# Mutating a minibinder against a Eubacteriales AAA family ATPase

The surface this binder covered on its target, an AAA family ATPase from Eubacteriales (possibly a single domain of it), was formed by helices, a short strand and adjoining loops. It combined a patch of hydrophobic side chains with polar and charged neighbours. All structures and binding outcomes here came from computation, and none was measured.

Target sequence: MEPNKKLPLFIVSGASGVGKTTMCEILFRRETKYIVMESDILWKEEFNTPEDNYRRFRELWMTMCANISQSGLPVVLCGCGIPEQFEVCEARKYFTDLHYLALVCDTEALETRMRKGRGIADEGWIQSSVSFNEWLQKNAQNTSPAITLINTTNLTPEETAGKAEEWITGILTNE

Starting binder, 63 residues: MKESKYFDALEFEYDKDGKLVSIPMKLRNKANGVEFFVNLKDEEFDDAEIEAILSLGGVEYER

The predicted pose of the binder on its target:
């Protein structure tokens, strides 16, 4: 058996309302050079552990991504998370680098999309999304590794997917 | 067996006693045909985790 070659892992994050799900679905349908996974596909109530930022669910996904990448294709995991959460996972050792992309948008646009576009009335959810969206914009360059940002305020889902694809392909070409 | 929204399960693997040796699935993306596999050892996971993993391919978990 040939030795396993380590592959990179791509983490795509973003607050509720920025357009992450729609963009990730475009990548899922269109792209065959990597495996796109939406993190919610494995969700069960047993994984609802907000007190440790969903550590059990995150570890499960990291193990899954490491296993899937043994098929010879890198994985793009679409979900919420930041480098300090993922870089300490046990399965981190099975990848070369983790590369982080986050979708953000202007706060007013986010609130409008959540309230008017999705009909969300839960103020706790809206505030949580606004806070994460603002945190990303403020802190992306200060994480280790840094988070690459795409601002979706004035982009269509197709344009967003195109920028994400360029980011992924650029990294794969250089590695 | 539940139908997965995203993937078709193509292959499964069990030991001689009918017990899972691993969580073996060969999966195919329904939208673009790309294939990959998942082969995880099931003794490292509890029932909720196994059920979630198998749901990728629409496979029901039975004990």
């Amino acid at each position: 058996m040939e030795p396993n070659k380590k592959l990179p892992l791509f983490i795509v994050s973003g607050a509720s309302g920025v357009g992450k799900t729609t963009m990730c679905e475009i990548l899922f349908r269109r792209e065959t050079k990597y495996i796109v996974m939406e993190s919610d596909i494995l969700w069960k109530e047993e994984f609802n552990t907000p007190e440790d930022n969903y550590r059990r669910f995150r570890e499960l996904w990291m193990t899954m991504c490491a296993n899937i990448s043994q098929s010879g294709l890198p994985v793009v995991l679409c979900g919420c998370g930041i480098p300090e959460q993922f870089e300490v996972c046990e399965a981190r050792k099975y990848f070369t680098d983790l590369h982080y992309l986050a979708l953000v948008c202007d706060t007013e646009a986010l609130e409008t999309r959540m309230r008017k576009g999705r009909g969300i009335a839960d103020e706790g959810w809206i505030q949580s999304s606004v806070s994460f969206n603002e945190w990303l914009q403020k802190n992306a360059q200060n994480t280790s590794p840094a988070i690459t940002l795409i601002n979706t305020t004035n982009l269509t889902p197709e344009e967003t997917a195109g920028k994400a694809e360029e980011w992924i392909t650029g990294i794969l070409t250089n590695e | 067996m539940k139908e997965s929204k995203y993937f078709d399960a193509l292959e499964f693997e069990y030991d001689k006693d009918g017990k899972l040796v691993s969580i073996p699935m060969k999966l195919r993306n329904k939208a673009n045909g790309v294939e990959f596999f998942v082969n995880l050892k099931d003794e490292e996971f509890d029932d909720a985790e196994i059920e979630a993993i198998l749901s990728l391919g629409g496979v029901e978990y039975e004990r």

In the starting model, the binder's third strand laid Phe36 and Val38 against target Ile35, Met37, Met64 and Ile68, while its backbone hydrogen-bonded to target Asn67 and Ser71. The binder's helix placed Ala52, Ile53 and Leu56 over target Ile41, Leu42, Phe47, Leu60 and Met64, with nearby acidic residues pairing with target Lys44 and Arg56. Binder Tyr6, Phe7 and Asn29 gathered around target Phe28.

Each design added its mutations to the running best, which at first was this starting binder.

## 1. N39D

The model estimated that N39D left binding about the same. Binder Asn39, in the third strand, hydrogen-bonded to target Asn67 through its backbone, and aspartate did likewise. A backbone bond needs no particular side chain, which probably explains the tolerance. The mutation was not kept.

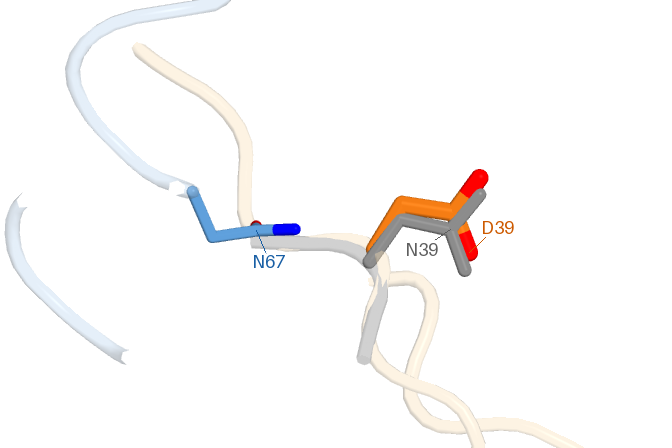
N39D beside target Asn67, with the old side chain in gray, the new one in orange and the target in blue. In every panel, a dashed line is a polar contact in that particular model; a bond that most other predictions lack is treated as absent in the text.

## 2. N32T

Introduced into the binder, N32T gave a predicted affinity close to that of the start. Binder Asn32, in a loop, had hydrogen-bonded to the backbone of target Phe28 and Glu31. Threonine gave up those bonds, stayed against target Thr32 and reached target Arg30. Elsewhere, binder Lys5 gained a salt bridge to target Glu25, while binder Val34 left target Ile35. Gains and losses may have cancelled, and the running best stood.

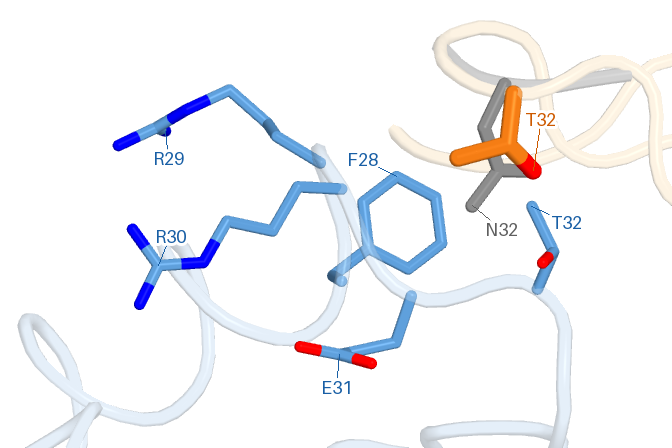
N32T with the target stretch from Phe28 to Thr32.

## 3. Y6F+N32E

For Y6F+N32E, the predicted call was reduced binding. At binder loop position 6, phenylalanine retained the tyrosine's contacts with target Phe28 and Ile41 and added Met37. Binder Glu32, however, found no lasting partner to replace the asparagine's hydrogen bonds. The binder shifted, its Phe7 leaving target Phe28 and Ile41 and its Asn29 losing a bond to the Phe28 backbone. A looser hold on this region is a plausible cause, but neither mutation could be blamed alone. Both were dropped.

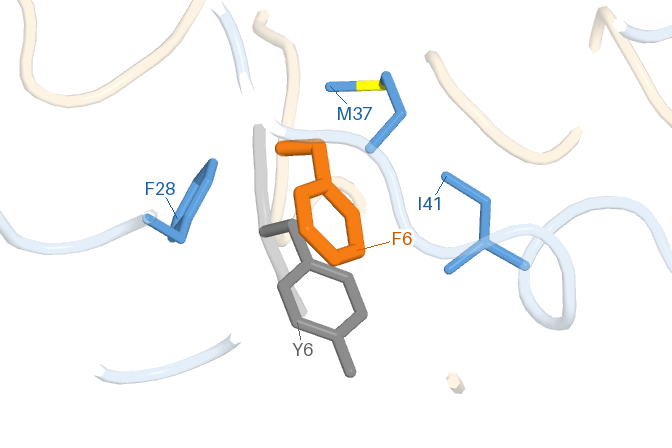
Y6F among target Phe28, Met37 and Ile41.

## 4. N39Q

By the model's estimate, N39Q did not appreciably change binding. The longer amide preserved the backbone bond to target Asn67, and the loss of binder Ala48's contact with target Lys44 had no evident cost. The starting binder remained the running best.

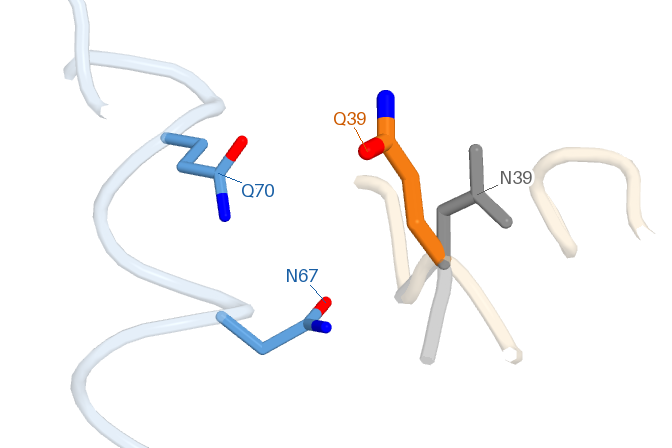
N39Q near target Asn67 and Gln70.

## 5. F37S

With F37S in the binder, predicted affinity was roughly conserved. Binder Phe37, in the third strand, had rested on target Gln70 and Ser71. Serine lost that packing but retained the backbone hydrogen bond to Ser71, suggesting that a ring lying on these polar residues contributed little. The mutation was not carried forward.

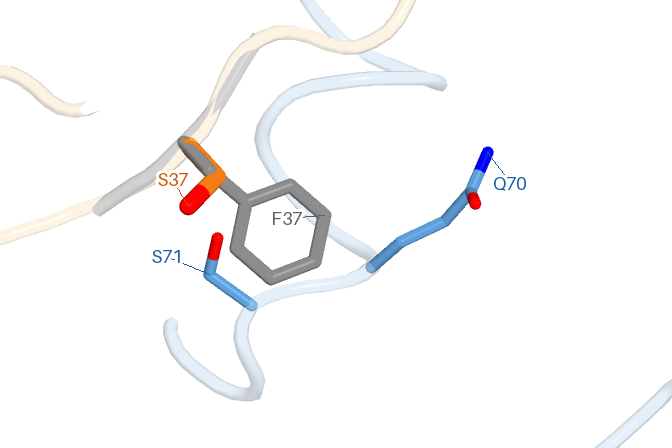
F37S beside target Gln70 and Ser71.

## 6. F37H

Next came F37H, and the prediction was essentially no effect on binding. Although aromatic, histidine did not reproduce the phenylalanine's packing on target Gln70 and Ser71. As with serine, only the backbone bond to Ser71 remained, and that seemed sufficient. The running best was unchanged.

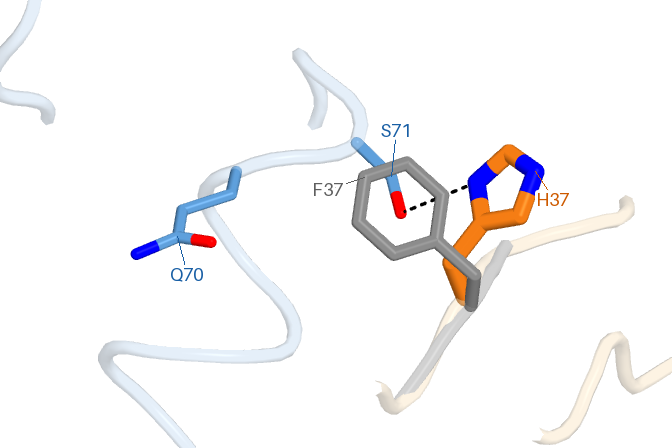
F37H next to target Gln70 and Ser71.

## 7. D46W

The model estimated that D46W diminished binding. Binder Asp46, in the loop leading into the helix, had formed a salt bridge with target Arg56. Tryptophan removed the charge and settled on nothing in return. Binder Phe7, Phe45 and Ala48 also lost contact with target Ile41, Leu60 and Lys44, respectively. The site apparently suited a small acid better than a bulky ring, and Asp46 stayed.

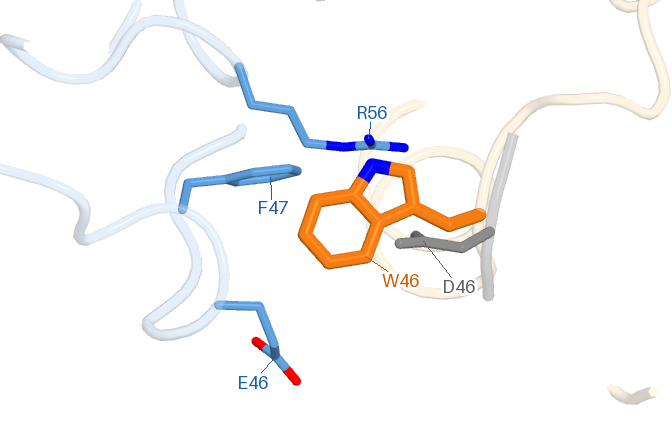
D46W with target Glu46, Phe47 and Arg56.

## 8. E35Q

Placed in the binder's third strand, E35Q gave about the same computed affinity. Glutamate and glutamine both only grazed target Leu73, so the charge probably had little to do at the interface. The mutation was set aside.

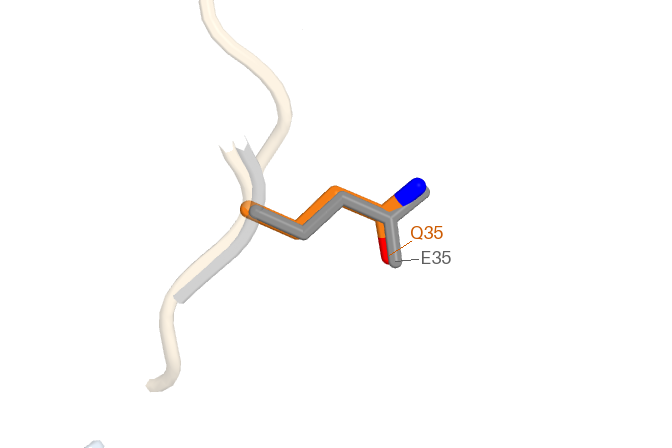
E35Q, with no target residue near enough to be drawn.

## 9. P24K+N32T

The predicted call on P24K+N32T was enhanced binding. Binder position 24, in the second strand, had no persistent target contact as either proline or lysine. Binder Thr32 traded the asparagine's hydrogen bonds for packing against target Arg29 and Arg30. Binder Lys5, Val38 and Phe45 picked up target Phe28, Asn67 and Met64, respectively, while binder Tyr6 and Phe7 shed some packing.

Since N32T alone had been neutral, the gain seemed to need P24K, either by itself or in partnership. Proline lacks a backbone NH and often fits strands poorly, so replacing it may have helped the binder's sheet. The double mutant became the running best.

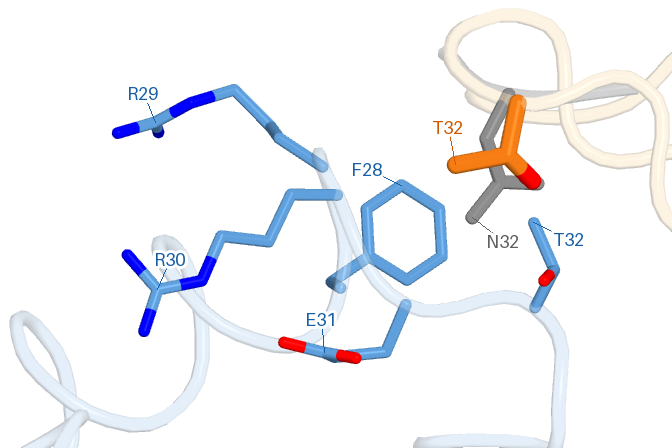
N32T alongside target Phe28, Arg29, Arg30, Glu31 and Thr32.

## 10. F37D+N39D

According to the model, F37D+N39D weakened binding relative to the new running best. The backbone bonds to target Ser71 and Asn67 survived, but the ring's packing on target Gln70 and Ser71 disappeared. Binder Val38 and Phe45 left target Asn67 and Met64, while binder Ala48 met target Glu46. Residues two apart on a strand point the same way, so the new carboxylates may have repelled each other. The pair was discarded.

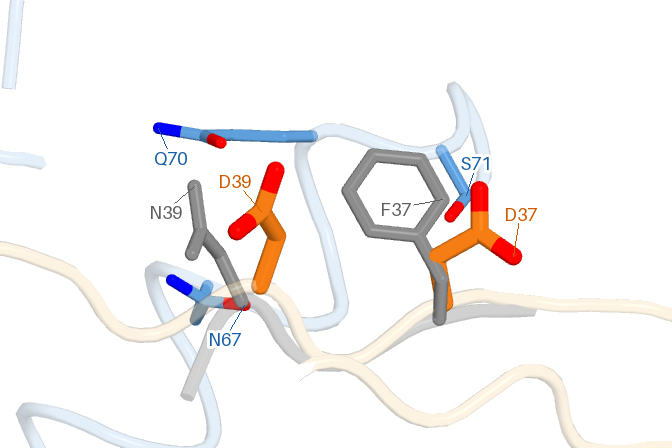
F37D+N39D facing target Asn67, Gln70 and Ser71.

## 11. F37D

Introduced alone, F37D left predicted affinity about where it was. Aspartate again retained the backbone bond to target Ser71 without the ring's packing, and the other contacts changed just as in design 10. Contacts therefore did not explain the difference between the two designs, although it fitted the idea that one acid was tolerated here and two together were costly. The running best retained Phe37.

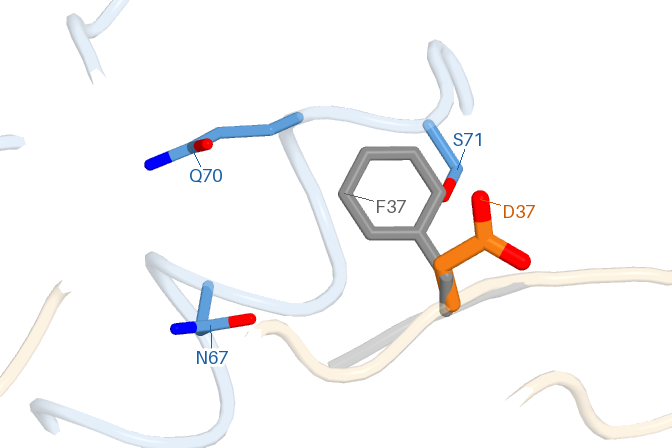
F37D near target Asn67, Gln70 and Ser71.

## 12. F37D+V59I

For F37D+V59I, the prediction was no real change in binding. Binder Asp37 behaved as before, and binder loop position 59 made no lasting target contact as valine or isoleucine. Binder Glu43 and Leu56 reached target Thr63 and Met37, respectively, without evident benefit. Neither mutation was kept.

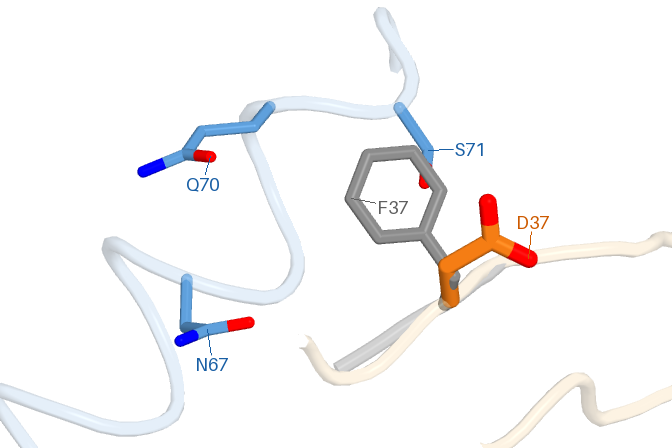
F37D with target Asn67, Gln70 and Ser71.

## 13. A9L

The model estimated that A9L boosted binding. Neither alanine nor leucine at this site in the binder's first strand steadily touched the target, so the effect was presumably indirect. Nearby, binder Tyr6 regained target Ile41, and binder Phe7 regained target Phe28 and Met37, while the contacts that binder Lys5, Val38 and Phe45 had acquired in design 9 fell away. The larger side chain may have filled space within the binder and seated the two rings better on the hydrophobic patch. A9L joined P24K+N32T in the running best.

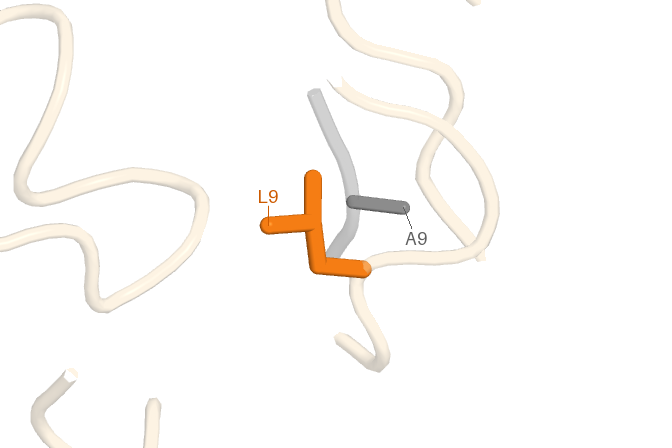
A9L, with the old binder overlaid on the new pose and no target residue close enough to be drawn.

## 14. L56Y

Built into the binder's helix, L56Y compromised predicted affinity. Leucine had lain against target Ile41 and Leu42. Tyrosine held both, added target Met37, Trp61 and Met64, and hydrogen-bonded to the backbone of target Glu38. Meanwhile, binder Leu40 lost target Met64, and binder Phe45 lost target Leu60 and Thr63. The bigger ring may have crowded the interface or paid a price for burying its hydroxyl, despite touching more of the target. Leu56 stayed.

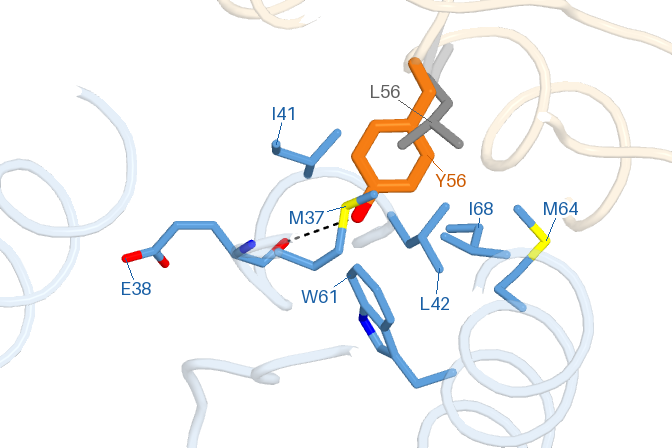
L56Y among target Met37, Glu38, Ile41, Leu42, Trp61, Met64 and Ile68.

## 15. T32Y+F36Q

T32Y+F36Q drew a prediction of greatly reduced binding. Binder Thr32 had touched target Arg29, Arg30 and Thr32, and tyrosine held none of them. In the third strand, binder Phe36 had sat on target Ile35, Met37 and Ile68, whereas glutamine only brushed target Asn67, Ile68, Gln70 and Ser71. The binder moved, and its Phe7 and Asn29 came off target Phe28. A polar amide is a poor match for a hydrophobic patch, but this design could not separate the two mutations. Both were rejected.

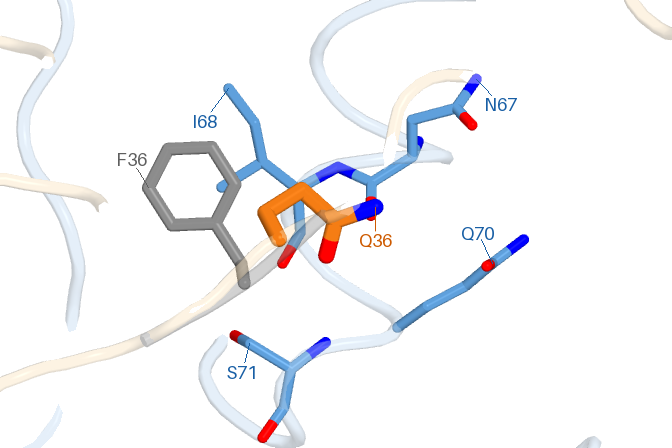
F36Q near target Asn67, Ile68, Gln70 and Ser71, with the old binder overlaid on the new pose.

## 16. F36L

In the model's estimate, F36L alone diminished binding sharply. Leucine still met target Ile35 and touched Ser71, but no longer reached Met37 or Ile68. Binder Phe7, Thr32 and Phe37 also lost target Phe28, Arg29 and Gln70, respectively, and new contacts such as binder Leu27 on target Ile68 did not compensate. Hydrophobicity alone was apparently not enough, and the site seemed to need the reach and flat shape of the ring. Losing that ring could also account for much of the drop in design 15. Phe36 was retained.

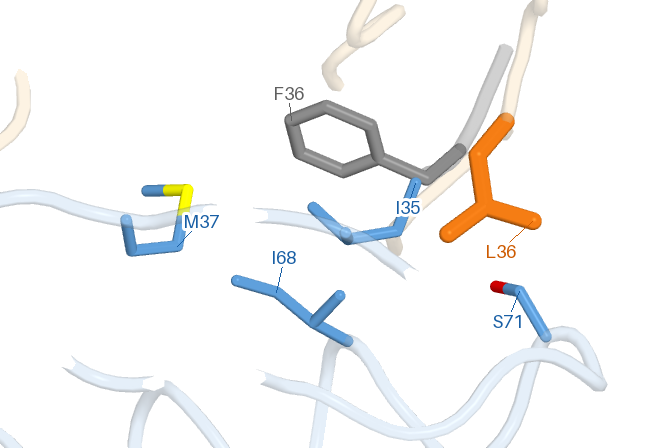
F36L against target Ile35, Met37, Ile68 and Ser71.

## 17. N39D

Introduced into the binder carrying A9L+P24K+N32T, N39D gave an improved predicted affinity and was kept. Its own contact was unchanged, still the backbone bond to target Asn67. Elsewhere, binder Val38 gained target Ile68, binder Arg63 no longer sat near the like charge of target Lys44, and binder Phe45 left target Leu60 and Thr63. Relief of that repulsion may have helped, though the contacts offered no clear explanation. The same mutation had been neutral in design 1 and unfavorable alongside F37D, so its value appeared to depend on the surrounding sequence.

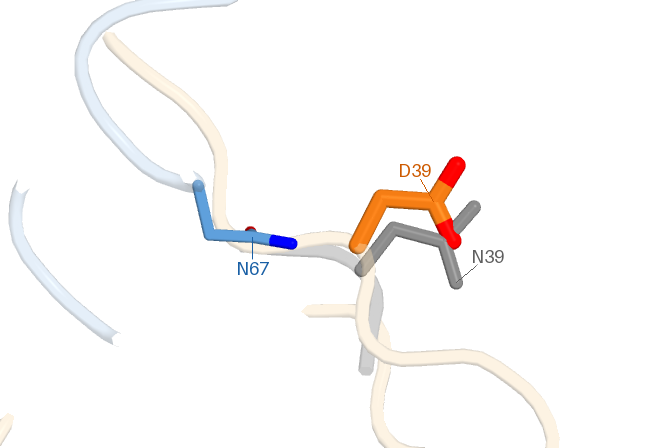
N39D next to target Asn67.

## What the predictions favored

The best design overall was A9L+P24K+N32T+N39D, predicted to bind far better than the start and modelled with a confident interface.

Final sequence: MKESKYFDLLEFEYDKDGKLVSIKMKLRNKATGVEFFVDLKDEEFDDAEIEAILSLGGVEYER

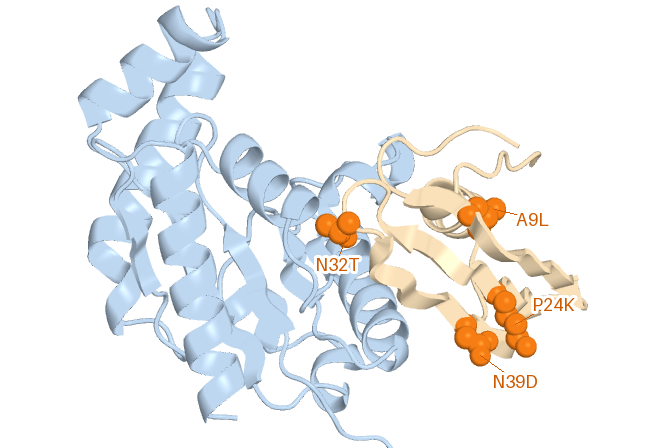
The final complex, with the target in pale blue, the binder in pale orange and the side chains that differ from the start as orange spheres.

Above all, the predictions favored phenylalanine at binder position 36, covering target Ile35, Met37 and Ile68. They also preferred leucine to tyrosine at binder position 56, against target Ile41 and Leu42, and aspartate to tryptophan at position 46, opposite target Arg56. Binder Tyr6, Phe7 and Asn29 surrounded target Phe28, binder Val38 and Ile53 covered target Met64, and binder Glu49 and Glu51 paired with target Arg56 and Lys44, though none of these was mutated on its own.

The predicted gains came from around that core: leucine at binder position 9, lysine at 24 together with threonine at 32, and then aspartate at 39. Positions 9 and 24 had no steady target contact, so residues that support the binding face deserved attention too. Binder positions 37 and 39 bonded through their backbones and accepted several polar side chains.

The changes to avoid, by these predictions, were removing the ring at binder position 36, putting bulky aromatics at 46 or 56, combining Y6F with N32E, and placing acids at 37 and 39 together.